Client: The target is the regulatory protein RecX from Alkalilimnicola: MVEPTLTEARELGIRLLARREHSVRELRRKMRARELPDAVIEEALAQLQAERLLSDERFAEEFARSRRSQGYGPVRIVAELRERGVEKKPSELTETDEEVWAGLAAAARLKRFGPGAPETIRERNRQFRFLSNRGFTAEQIRQAFTAAASGEDVNFNE

The starting design is a 65-residue minibinder: MKEEYEKFFLSLDPEEDYSLEQLEEILKKIKEYLKENPNSPMAEMVKNMGLNLEEKKEKKEEEEQ

A model of the two together, with the target as the first chain:
């Protein structure tokens, strides 16, 4: 009789999902950390998906929105989604145009380094590396530096 | 192996004060990753991560002489 461990797996999943969305891979990892049997974990995940309580699509939309608001760029968000088992890009990534991403890179730069373009090549490279590590593309970063030089990035800070 | 390295890189804190031994280990993984995956969507980000950590390693080596 495996019903007690299946009940335990389902209750854990429901409790975690009540707090926020999870990916299937993320929830599986948390259930394995509770040392639940693999067969029980997969049955619980299948039930939660069939009940529409667990959705990679909803998770990806919420995750991308949250990471974007934290100042991360599209390259990093895509990589983080893949690590969590989500290959399909959410609308937050596919429907945001490059001008918006460049504005976000400019805002992240302004927040970290303050107003004004970098005064030396060494400082520019340091700022470039920071924004690249945040997951912005080289073109988005170059536009962030253009905005810093003109003073326009203070209008993007919201 | 690719996914394992990418997970490791995503877990790194760029502001952490890594030891010289840790920096050498991380940089080795970065070099291996870039050699095996030059066209990865993450390649540019990982390359810049490596450049940042090389600078930190050089500064730490000067301080520990």
């Amino acid at each position: 009789m495996v019903e007690p461990t299946l009940t335990e797996a389902r209750e854990l999943g429901i409790r975690l999902l009540a707090r926020r969305e999870h990916s299937v891979r993320e929830l599986r990892r948390k259930m394995r950390a509770r040392e639940l049997p693999d067969a029980v974990i997969e049955e619980a995940l299948a039930q939660l998906q069939a009940e529409r309580l667990l959705s990679d699509e909803r998770f990806a939309e919420e995750f991308a929105r949250s990471r974007r608001s934290q100042g991360y760029g599209p390259v990093r968000i895509v990589a983080e989604l893949r690590e969590r088992g989500v290959e399909k890009k959410p609308s937050e990534l596919t429907e945001t145009d490059e001008e918006v991403w460049a504005g976000l890179a400019a805002a992240a730069r302004l927040k970290r380094f303050g107003p004004g373009a970098p005064e030396t090549i060494r400082e520019r490279n340091r700022q470039f590396r920071f924004l690249s590590n945040r997951g912005f593309t080289a073109e988005q970063i170059r536009q962030a530096f253009t905005a810093a030089a003109s003073g326009e990035d203070v209008n993007f800070n919201e | 192996m690719k996914e394992e390295y990418e997970k490791f890189f995503l877990s790194l804190d760029p502001e952490e004060d890594y030891s010289l031994e840790q920096l050498e280990e991380i940089l080795k993984k970065i070099k291996e990753y870039l050699k095996e995956n030059p066209n990865s969507p993450m390649a540019e980000m990982v390359k810049n991560m490596g450049l940042n950590l090389e600078e930190k390693k050089e500064k730490k080596e000067e301080e520990e002489q």

Where does it sit?

Consultant: On a mostly helical, arginine-rich surface of RecX. The binder's first helix meets target Arg76, Ala79, Glu80 and Glu83, a binder loop reaches Arg112, and its third helix runs past Arg122, Phe128, Arg129, Ser132 and Asn133. All structures and binding outcomes here are computed, with nothing measured at the bench. Each variant is built on and compared with the incumbent, the best design so far.

Client: How does the binder fare with Lys7→Tyr, Glu15→Arg, Leu51→Phe and Asn52→Phe?

Consultant: That variant scores far below the starting design and cannot be placed reliably. It gives up salt bridges from Lys7 to target Glu83 and from Glu15 to target Arg112, while adding aromatic rings near target Arg129. Putting arginine opposite Arg112 could cause repulsion, but the edits cannot be judged separately.

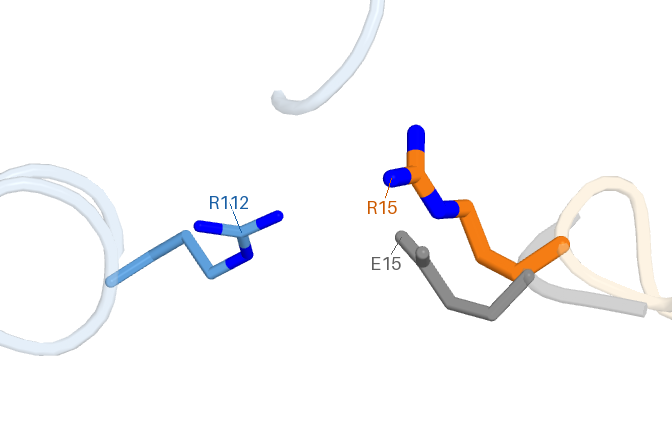
Glu15→Arg by target Arg112, overlaid on the earlier pose, with the old side chain gray, the new one orange and target residues blue. In every panel, a dashed line is a polar contact in that particular model; a bond that most other predictions lack is treated as absent in the text.

Client: What about Gln22→Glu, in the second helix?

Consultant: It scores level with the incumbent. Neither side chain keeps any contact with RecX, so the added charge presumably has nothing to act on.

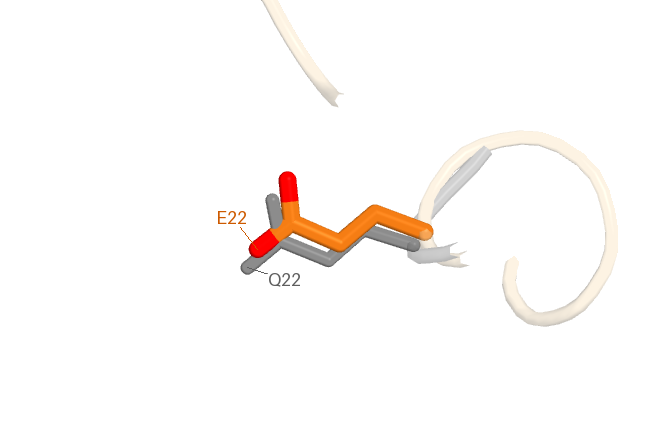
Gln22→Glu, with no target residue near enough to draw.

Client: And Met42→Ile, in the loop before the third helix?

Consultant: This scores above the starting design and becomes the incumbent. Methionine rests against target Ala79, whereas isoleucine only grazes Val75 and Ala79. A shorter, branched hydrophobic side chain may settle the loop beside these small nonpolar residues, though the lighter contact does not itself explain the gain.

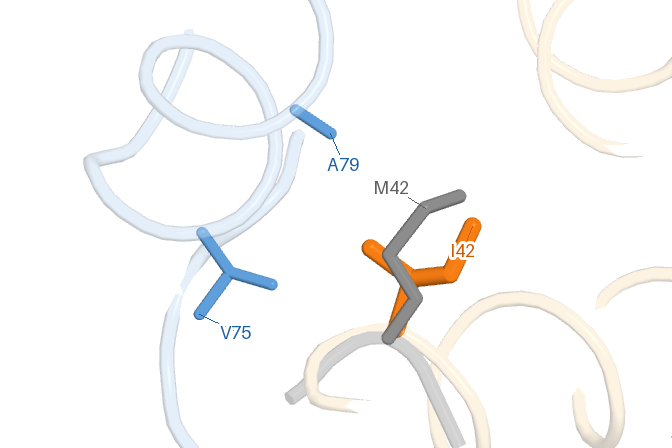
Met42→Ile beside target Val75 and Ala79.

Client: With Ile42 in place, what does Asn52→Asp do?

Consultant: The score hardly moves, so the edit is not kept. An acid near target Arg129 could form a salt bridge, but here aspartate merely brushes it, as asparagine does.

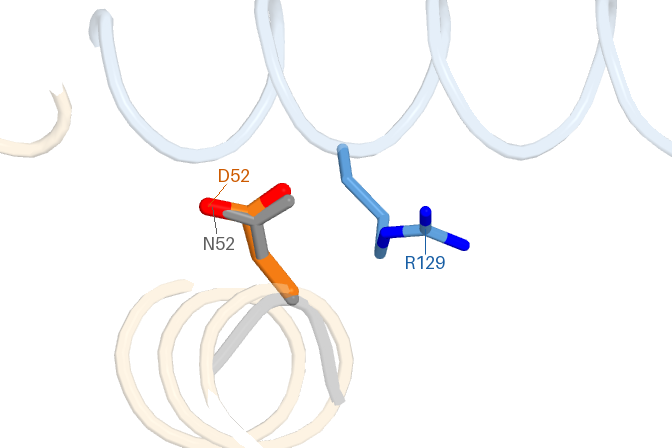
Asn52→Asp near target Arg129.

Client: And Gln22→Glu on the Ile42 background?

Consultant: Again it ties with the incumbent. Position 22 remains clear of the target with either residue, and glutamine stays.

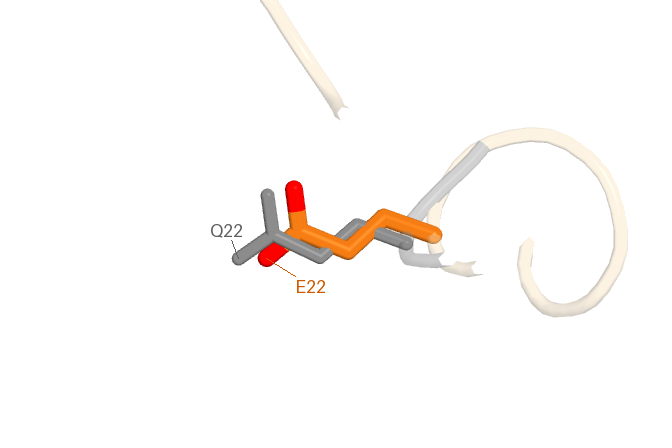
Gln22→Glu, with no target residue in drawing range.

Client: Suppose the third helix takes Glu44→Arg, Asn48→Asp, Asn52→Arg and Glu55→Pro.

Consultant: The variant scores far below the incumbent, with no dependable placement. Binder Asn48 normally hydrogen-bonds to target Ser132 and lies against Phe128 and Arg129, and binder Glu55 pairs with Arg129. Proline removes that acid and may kink the helix, while the new arginines approach an already positive surface. Any of these could contribute.

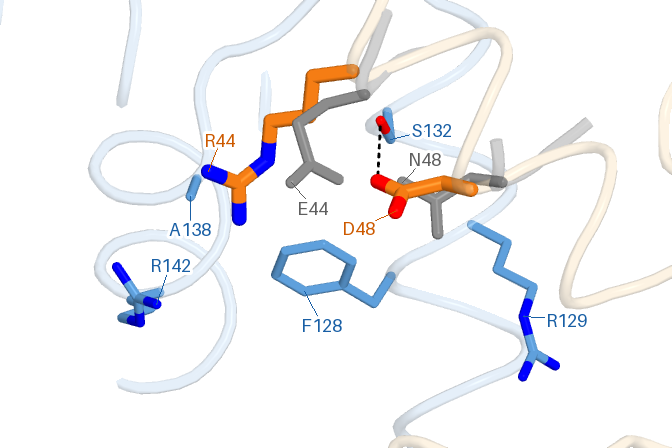
Asn48→Asp and Glu44→Arg, with target Phe128, Arg129, Ser132, Ala138 and Arg142.

Client: How about Pro14→Met, Glu16→Lys, Asn52→Asp and Glu64→Ala?

Consultant: Together they score above the incumbent, and all four carry forward alongside Ile42. Asp52 now makes a salt bridge with target Arg129. Met14 skims target Asn133 just as proline does, and positions 16 and 64 hold no lasting contact before or after. The bridge is a tempting explanation, but Asn52→Asp alone makes no difference, so the credit belongs to the combination.

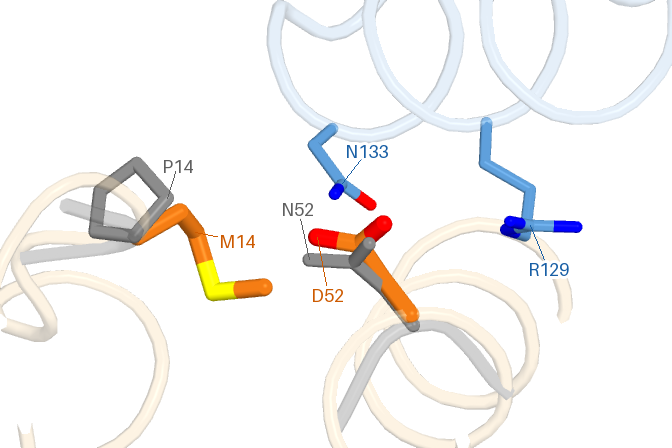
Asn52→Asp and Pro14→Met, with target Arg129 and Asn133.

Client: What happens with Leu10→Tyr, in the first helix?

Consultant: That one edit scores far below the incumbent and leaves the binding position uncertain. Leucine nestles among target Arg76, Ala79 and Glu80, and its backbone hydrogen-bonds to Arg76. The hydrocarbon stretches of arginine and glutamate can cradle a nonpolar side chain, and tyrosine's long, rigid ring probably does not fit that space.

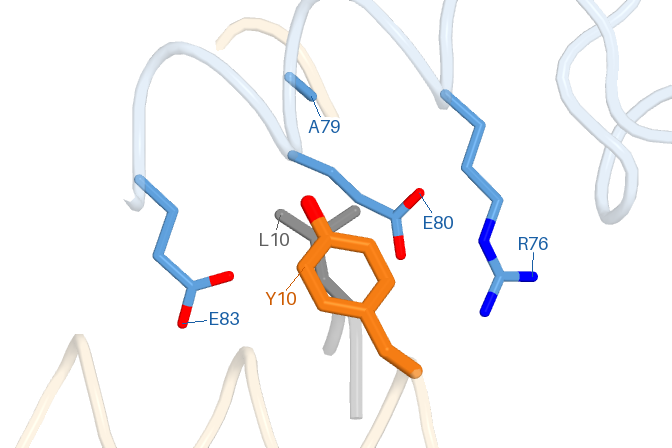
Leu10→Tyr among target Arg76, Ala79, Glu80 and Glu83.

Client: Take Phe9→Trp, Glu44→Ser, Met45→Tyr and Leu51→Glu.

Consultant: They score far below the incumbent, and no trustworthy complex emerges. In the incumbent, Met45 lies against target Arg76 and Asn133, and Leu51 against Arg129; Glu44 only grazes Ser132, and Phe9 makes no regular contact. Trading flexible methionine for a ring, or leucine for a charge, might spoil the fit, but neither is isolated.

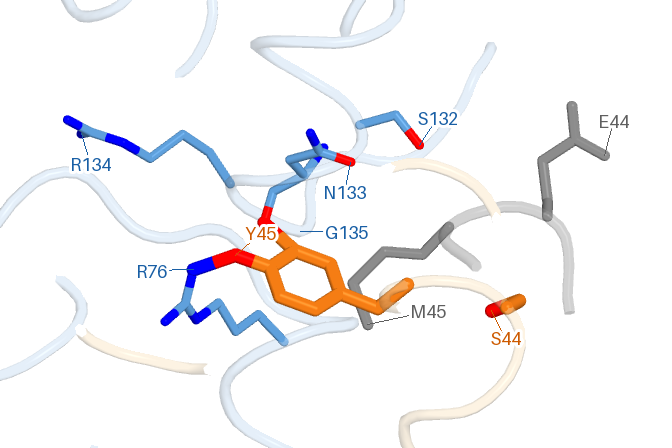
Met45→Tyr and Glu44→Ser, with target Arg76, Ser132, Asn133, Arg134 and Gly135.

Client: And Lys7→His, Leu10→Asp, Glu15→Tyr and Leu51→Asp?

Consultant: This set lands far below the incumbent, without a credible docking. It replaces the leucines that lean on target Arg76 and Arg129, alters the lysine beside Glu83 and removes the acid paired with Arg112. Aspartate may look complementary to arginine, but it probably cannot supply leucine's nonpolar surface. The other edits may matter too.

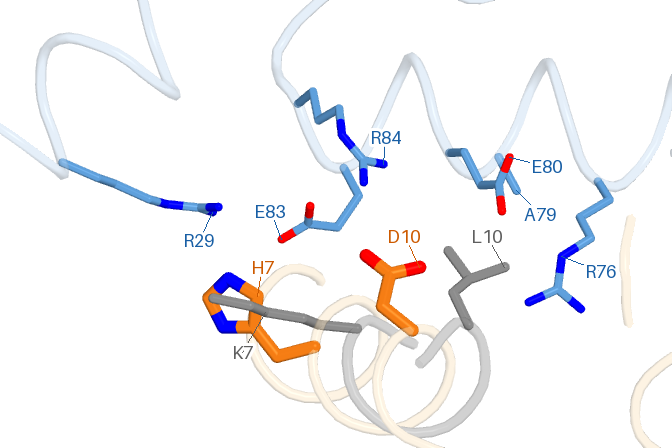
Leu10→Asp and Lys7→His on the earlier pose, with target Arg29, Arg76, Ala79, Glu80, Glu83 and Arg84.

Client: What does Asp52→Thr do by itself?

Consultant: It scores about the same, so Asp52 stays. The salt bridge with target Arg129 gives way to a hydrogen bond with the same residue. A small neutral polar group apparently serves as well, which is further reason not to credit the earlier gain to the charge alone.

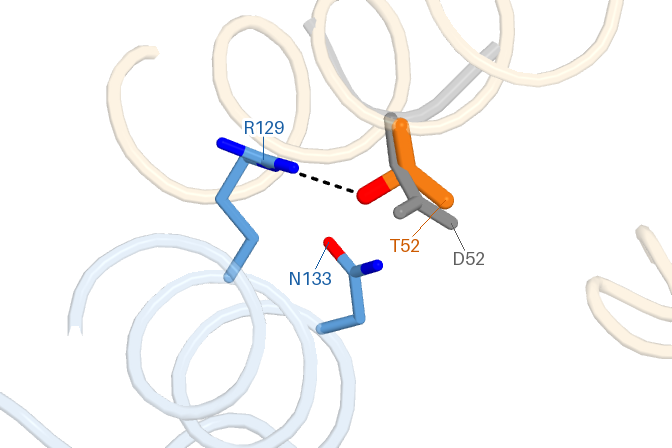
Asp52→Thr near target Arg129 and Asn133.

Client: Consider Leu10→Gln, Met45→Asn, Asn48→Ser and Met49→Tyr.

Consultant: The score is far below the incumbent's, and the binder's placement is unresolved. Leu10 and Met45, both against target Arg76, turn polar. Serine may be too short to reproduce Asn48's hydrogen bond to target Ser132. Met49 bonds to target Asn133 through the backbone, which tyrosine could do in principle, so its share is particularly unclear.

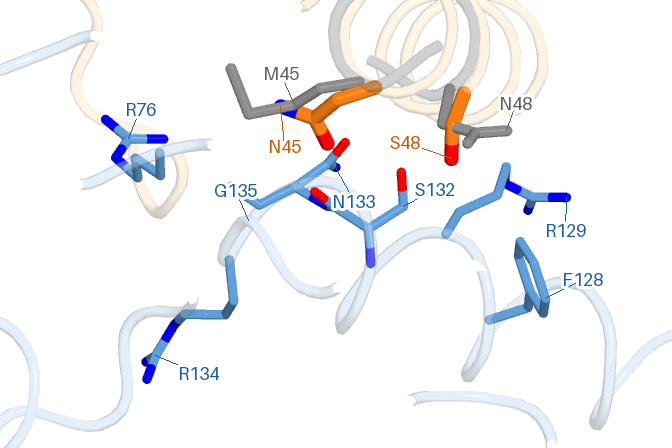
Met45→Asn and Asn48→Ser on the earlier pose, with target Arg76, Phe128, Arg129 and Ser132 through Gly135.

Client: What of Ile42→Met, Glu44→Thr, Met49→His and Glu55→Trp?

Consultant: Their variant scores far below the incumbent, with no convincing arrangement on RecX. It undoes the favorable edit at 42, changes residues next to target Ser132 and Asn133, and removes Glu55's salt bridge to Arg129. This variant alone cannot say which loss counts most.

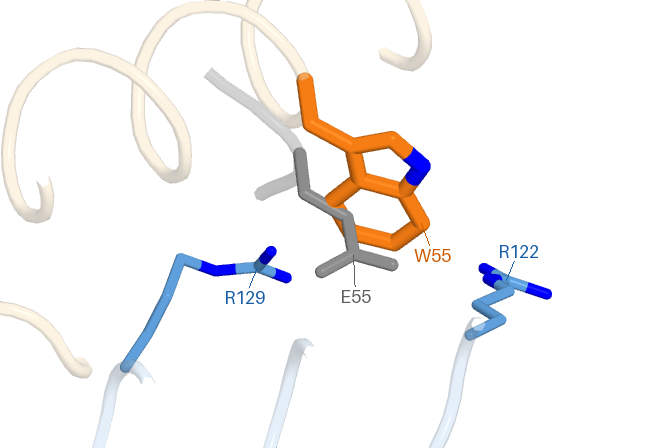
Glu55→Trp by target Arg122 and Arg129.

Client: And Lys7→Arg alone?

Consultant: It scores on a par with the incumbent and is not adopted. Lysine sits against target Glu83, close to the similarly charged Arg29. Arginine forms a salt bridge with Glu83 but also presses against Arg29, so attraction and repulsion may cancel.

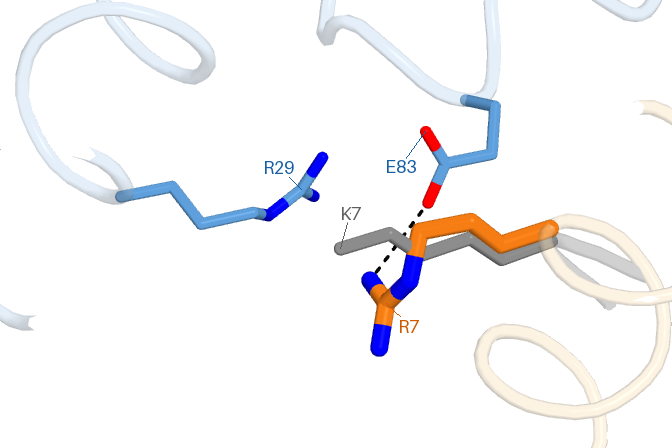
Lys7→Arg between target Arg29 and Glu83.

Client: What if Glu55→Trp is the only edit?

Consultant: It scores far below the incumbent. The salt bridge to target Arg129 disappears, the tryptophan only brushes Arg122, and binder Leu51 also loses its contact with Arg129. The glutamate therefore seems to hold this stretch of helix against the arginine, although tryptophan's bulk may add to the damage. This edit could account for much of the drop in the earlier set containing it.

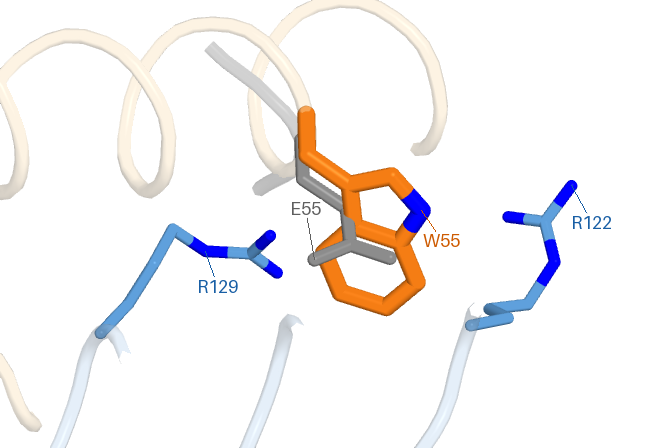
Glu55→Trp alone, with target Arg122 and Arg129.

Client: How do Lys7→Arg, Phe9→Leu, Leu10→Gln and Asp52→Pro fare?

Consultant: They score far below the incumbent. The binder adopts a different pose, in which positions 7, 9 and 10 have no sustained contact and Pro52 grazes target Ser66, Arg67 and Gln70 in place of the bridge to Arg129. Since Arg7 is tolerated alone, losing Leu10 and putting proline inside a helix are likelier causes.

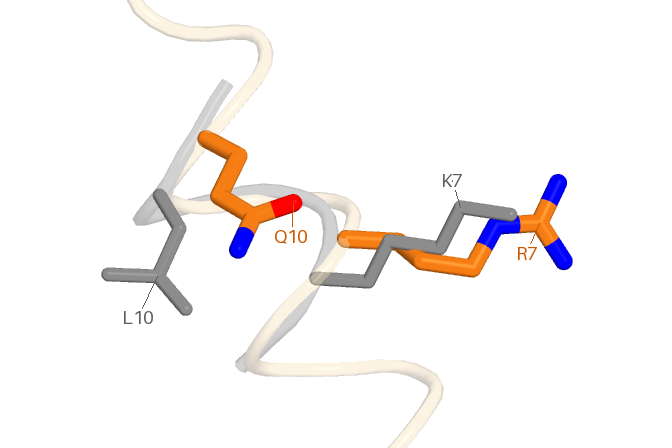
Leu10→Gln and Lys7→Arg, with the old binder overlaid on the new pose and no target residue near enough to draw.

Client: And Leu10→Gly, Glu15→Gln, Glu44→Asp and Met45→Phe?

Consultant: The result is far below the incumbent, and the prediction cannot settle on a binding mode. Glycine removes the side chain lying against target Arg76, Ala79 and Glu80, and tends to loosen helices. Glutamine lacks the charge to pair with target Arg112, and phenylalanine may crowd the space by Arg76 and Asn133. Their individual effects remain unknown.

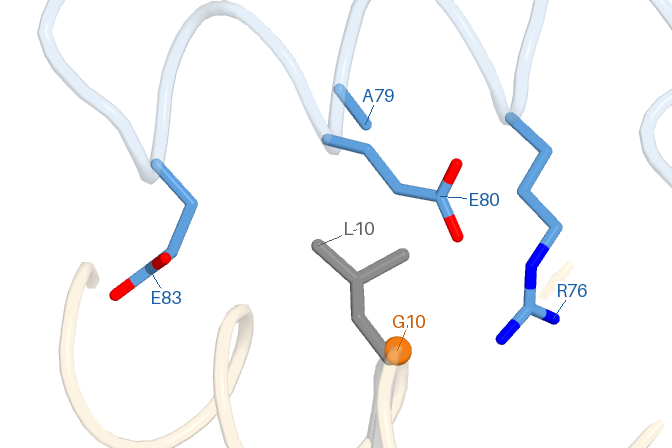
Leu10→Gly on the earlier pose, with target Arg76, Ala79, Glu80 and Glu83.

Client: What about Lys7→Asp?

Consultant: It scores below the incumbent. Aspartate still touches target Glu83, but now sets one negative charge against another. Given that lysine and arginine perform alike, suiting Glu83 appears to matter more here than avoiding the positive charge of target Arg29.

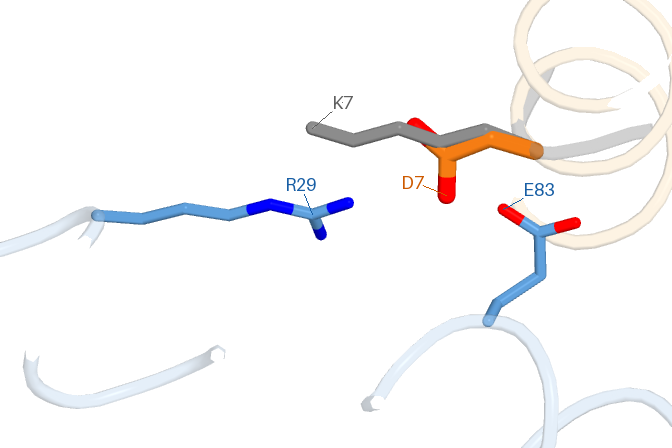
Lys7→Asp with target Arg29 and Glu83.

Client: And Leu10→Glu, Leu12→Ala, Asn48→Leu and Leu51→His?

Consultant: That variant scores far below the incumbent and has no reliable position on the target. Glu10 would bring an acid near target Glu80, Leu48 cannot make asparagine's side-chain hydrogen bond to Ser132, and His51 changes the nonpolar contact with Arg129. Leu12 has no regular target contact to lose. The cause cannot be narrowed to one edit.

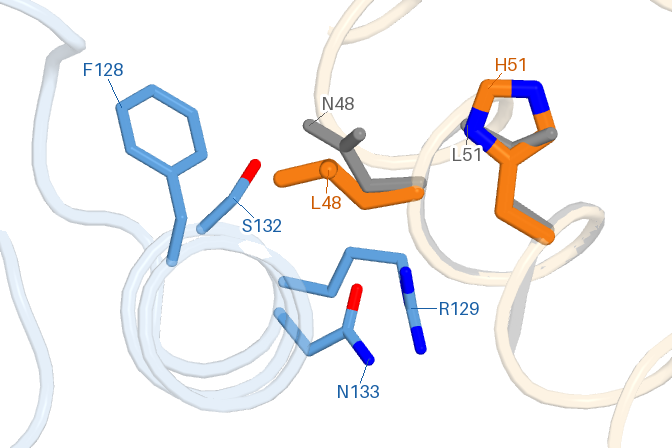
Asn48→Leu and Leu51→His on the earlier pose, with target Phe128, Arg129, Ser132 and Asn133.

Client: Which design comes out best overall?

Consultant: The one carrying Pro14→Met, Glu16→Lys, Met42→Ile, Asn52→Asp and Glu64→Ala. It scores far above the starting design, and its interface is predicted with confidence: MKEEYEKFFLSLDMEKDYSLEQLEEILKKIKEYLKENPNSPIAEMVKNMGLDLEEKKEKKEEEAQ

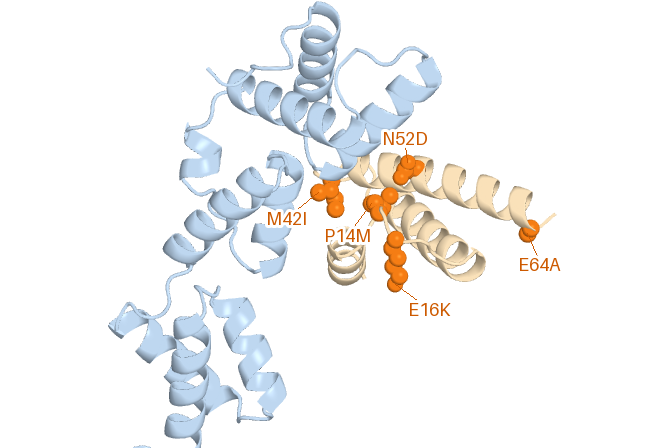
The final complex, with the target pale blue, the binder pale orange and side chains that differ from the start as orange spheres.

Client: So what does RecX want from a binder?

Consultant: The predictions favor leucine at binder position 10, fitted against target Arg76, Ala79 and Glu80, and glutamate at 55, paired with target Arg129. Single edits at either place cost heavily, though both introduce large aromatic rings. Position 7 is best kept positive beside target Glu83, isoleucine outperforms methionine at 42, and 52 accepts a small polar residue, aspartate or threonine, facing Arg129.

The modelled interface also uses binder Glu15 with target Arg112, Met45 with Arg76 and Asn133, Asn48 with Ser132, Met49 with Asn133, and Leu51 with Arg129. Keeping them is prudent, but they are only ever changed in groups, so their individual importance is uncertain.

The predictions argue against bulky rings at 10 and 55 and an acid at 7. Less directly, they discourage proline in the third helix and swapping the interface's leucines or Met45 for polar residues. An extra salt bridge does not guarantee better predicted binding, even on this highly charged surface.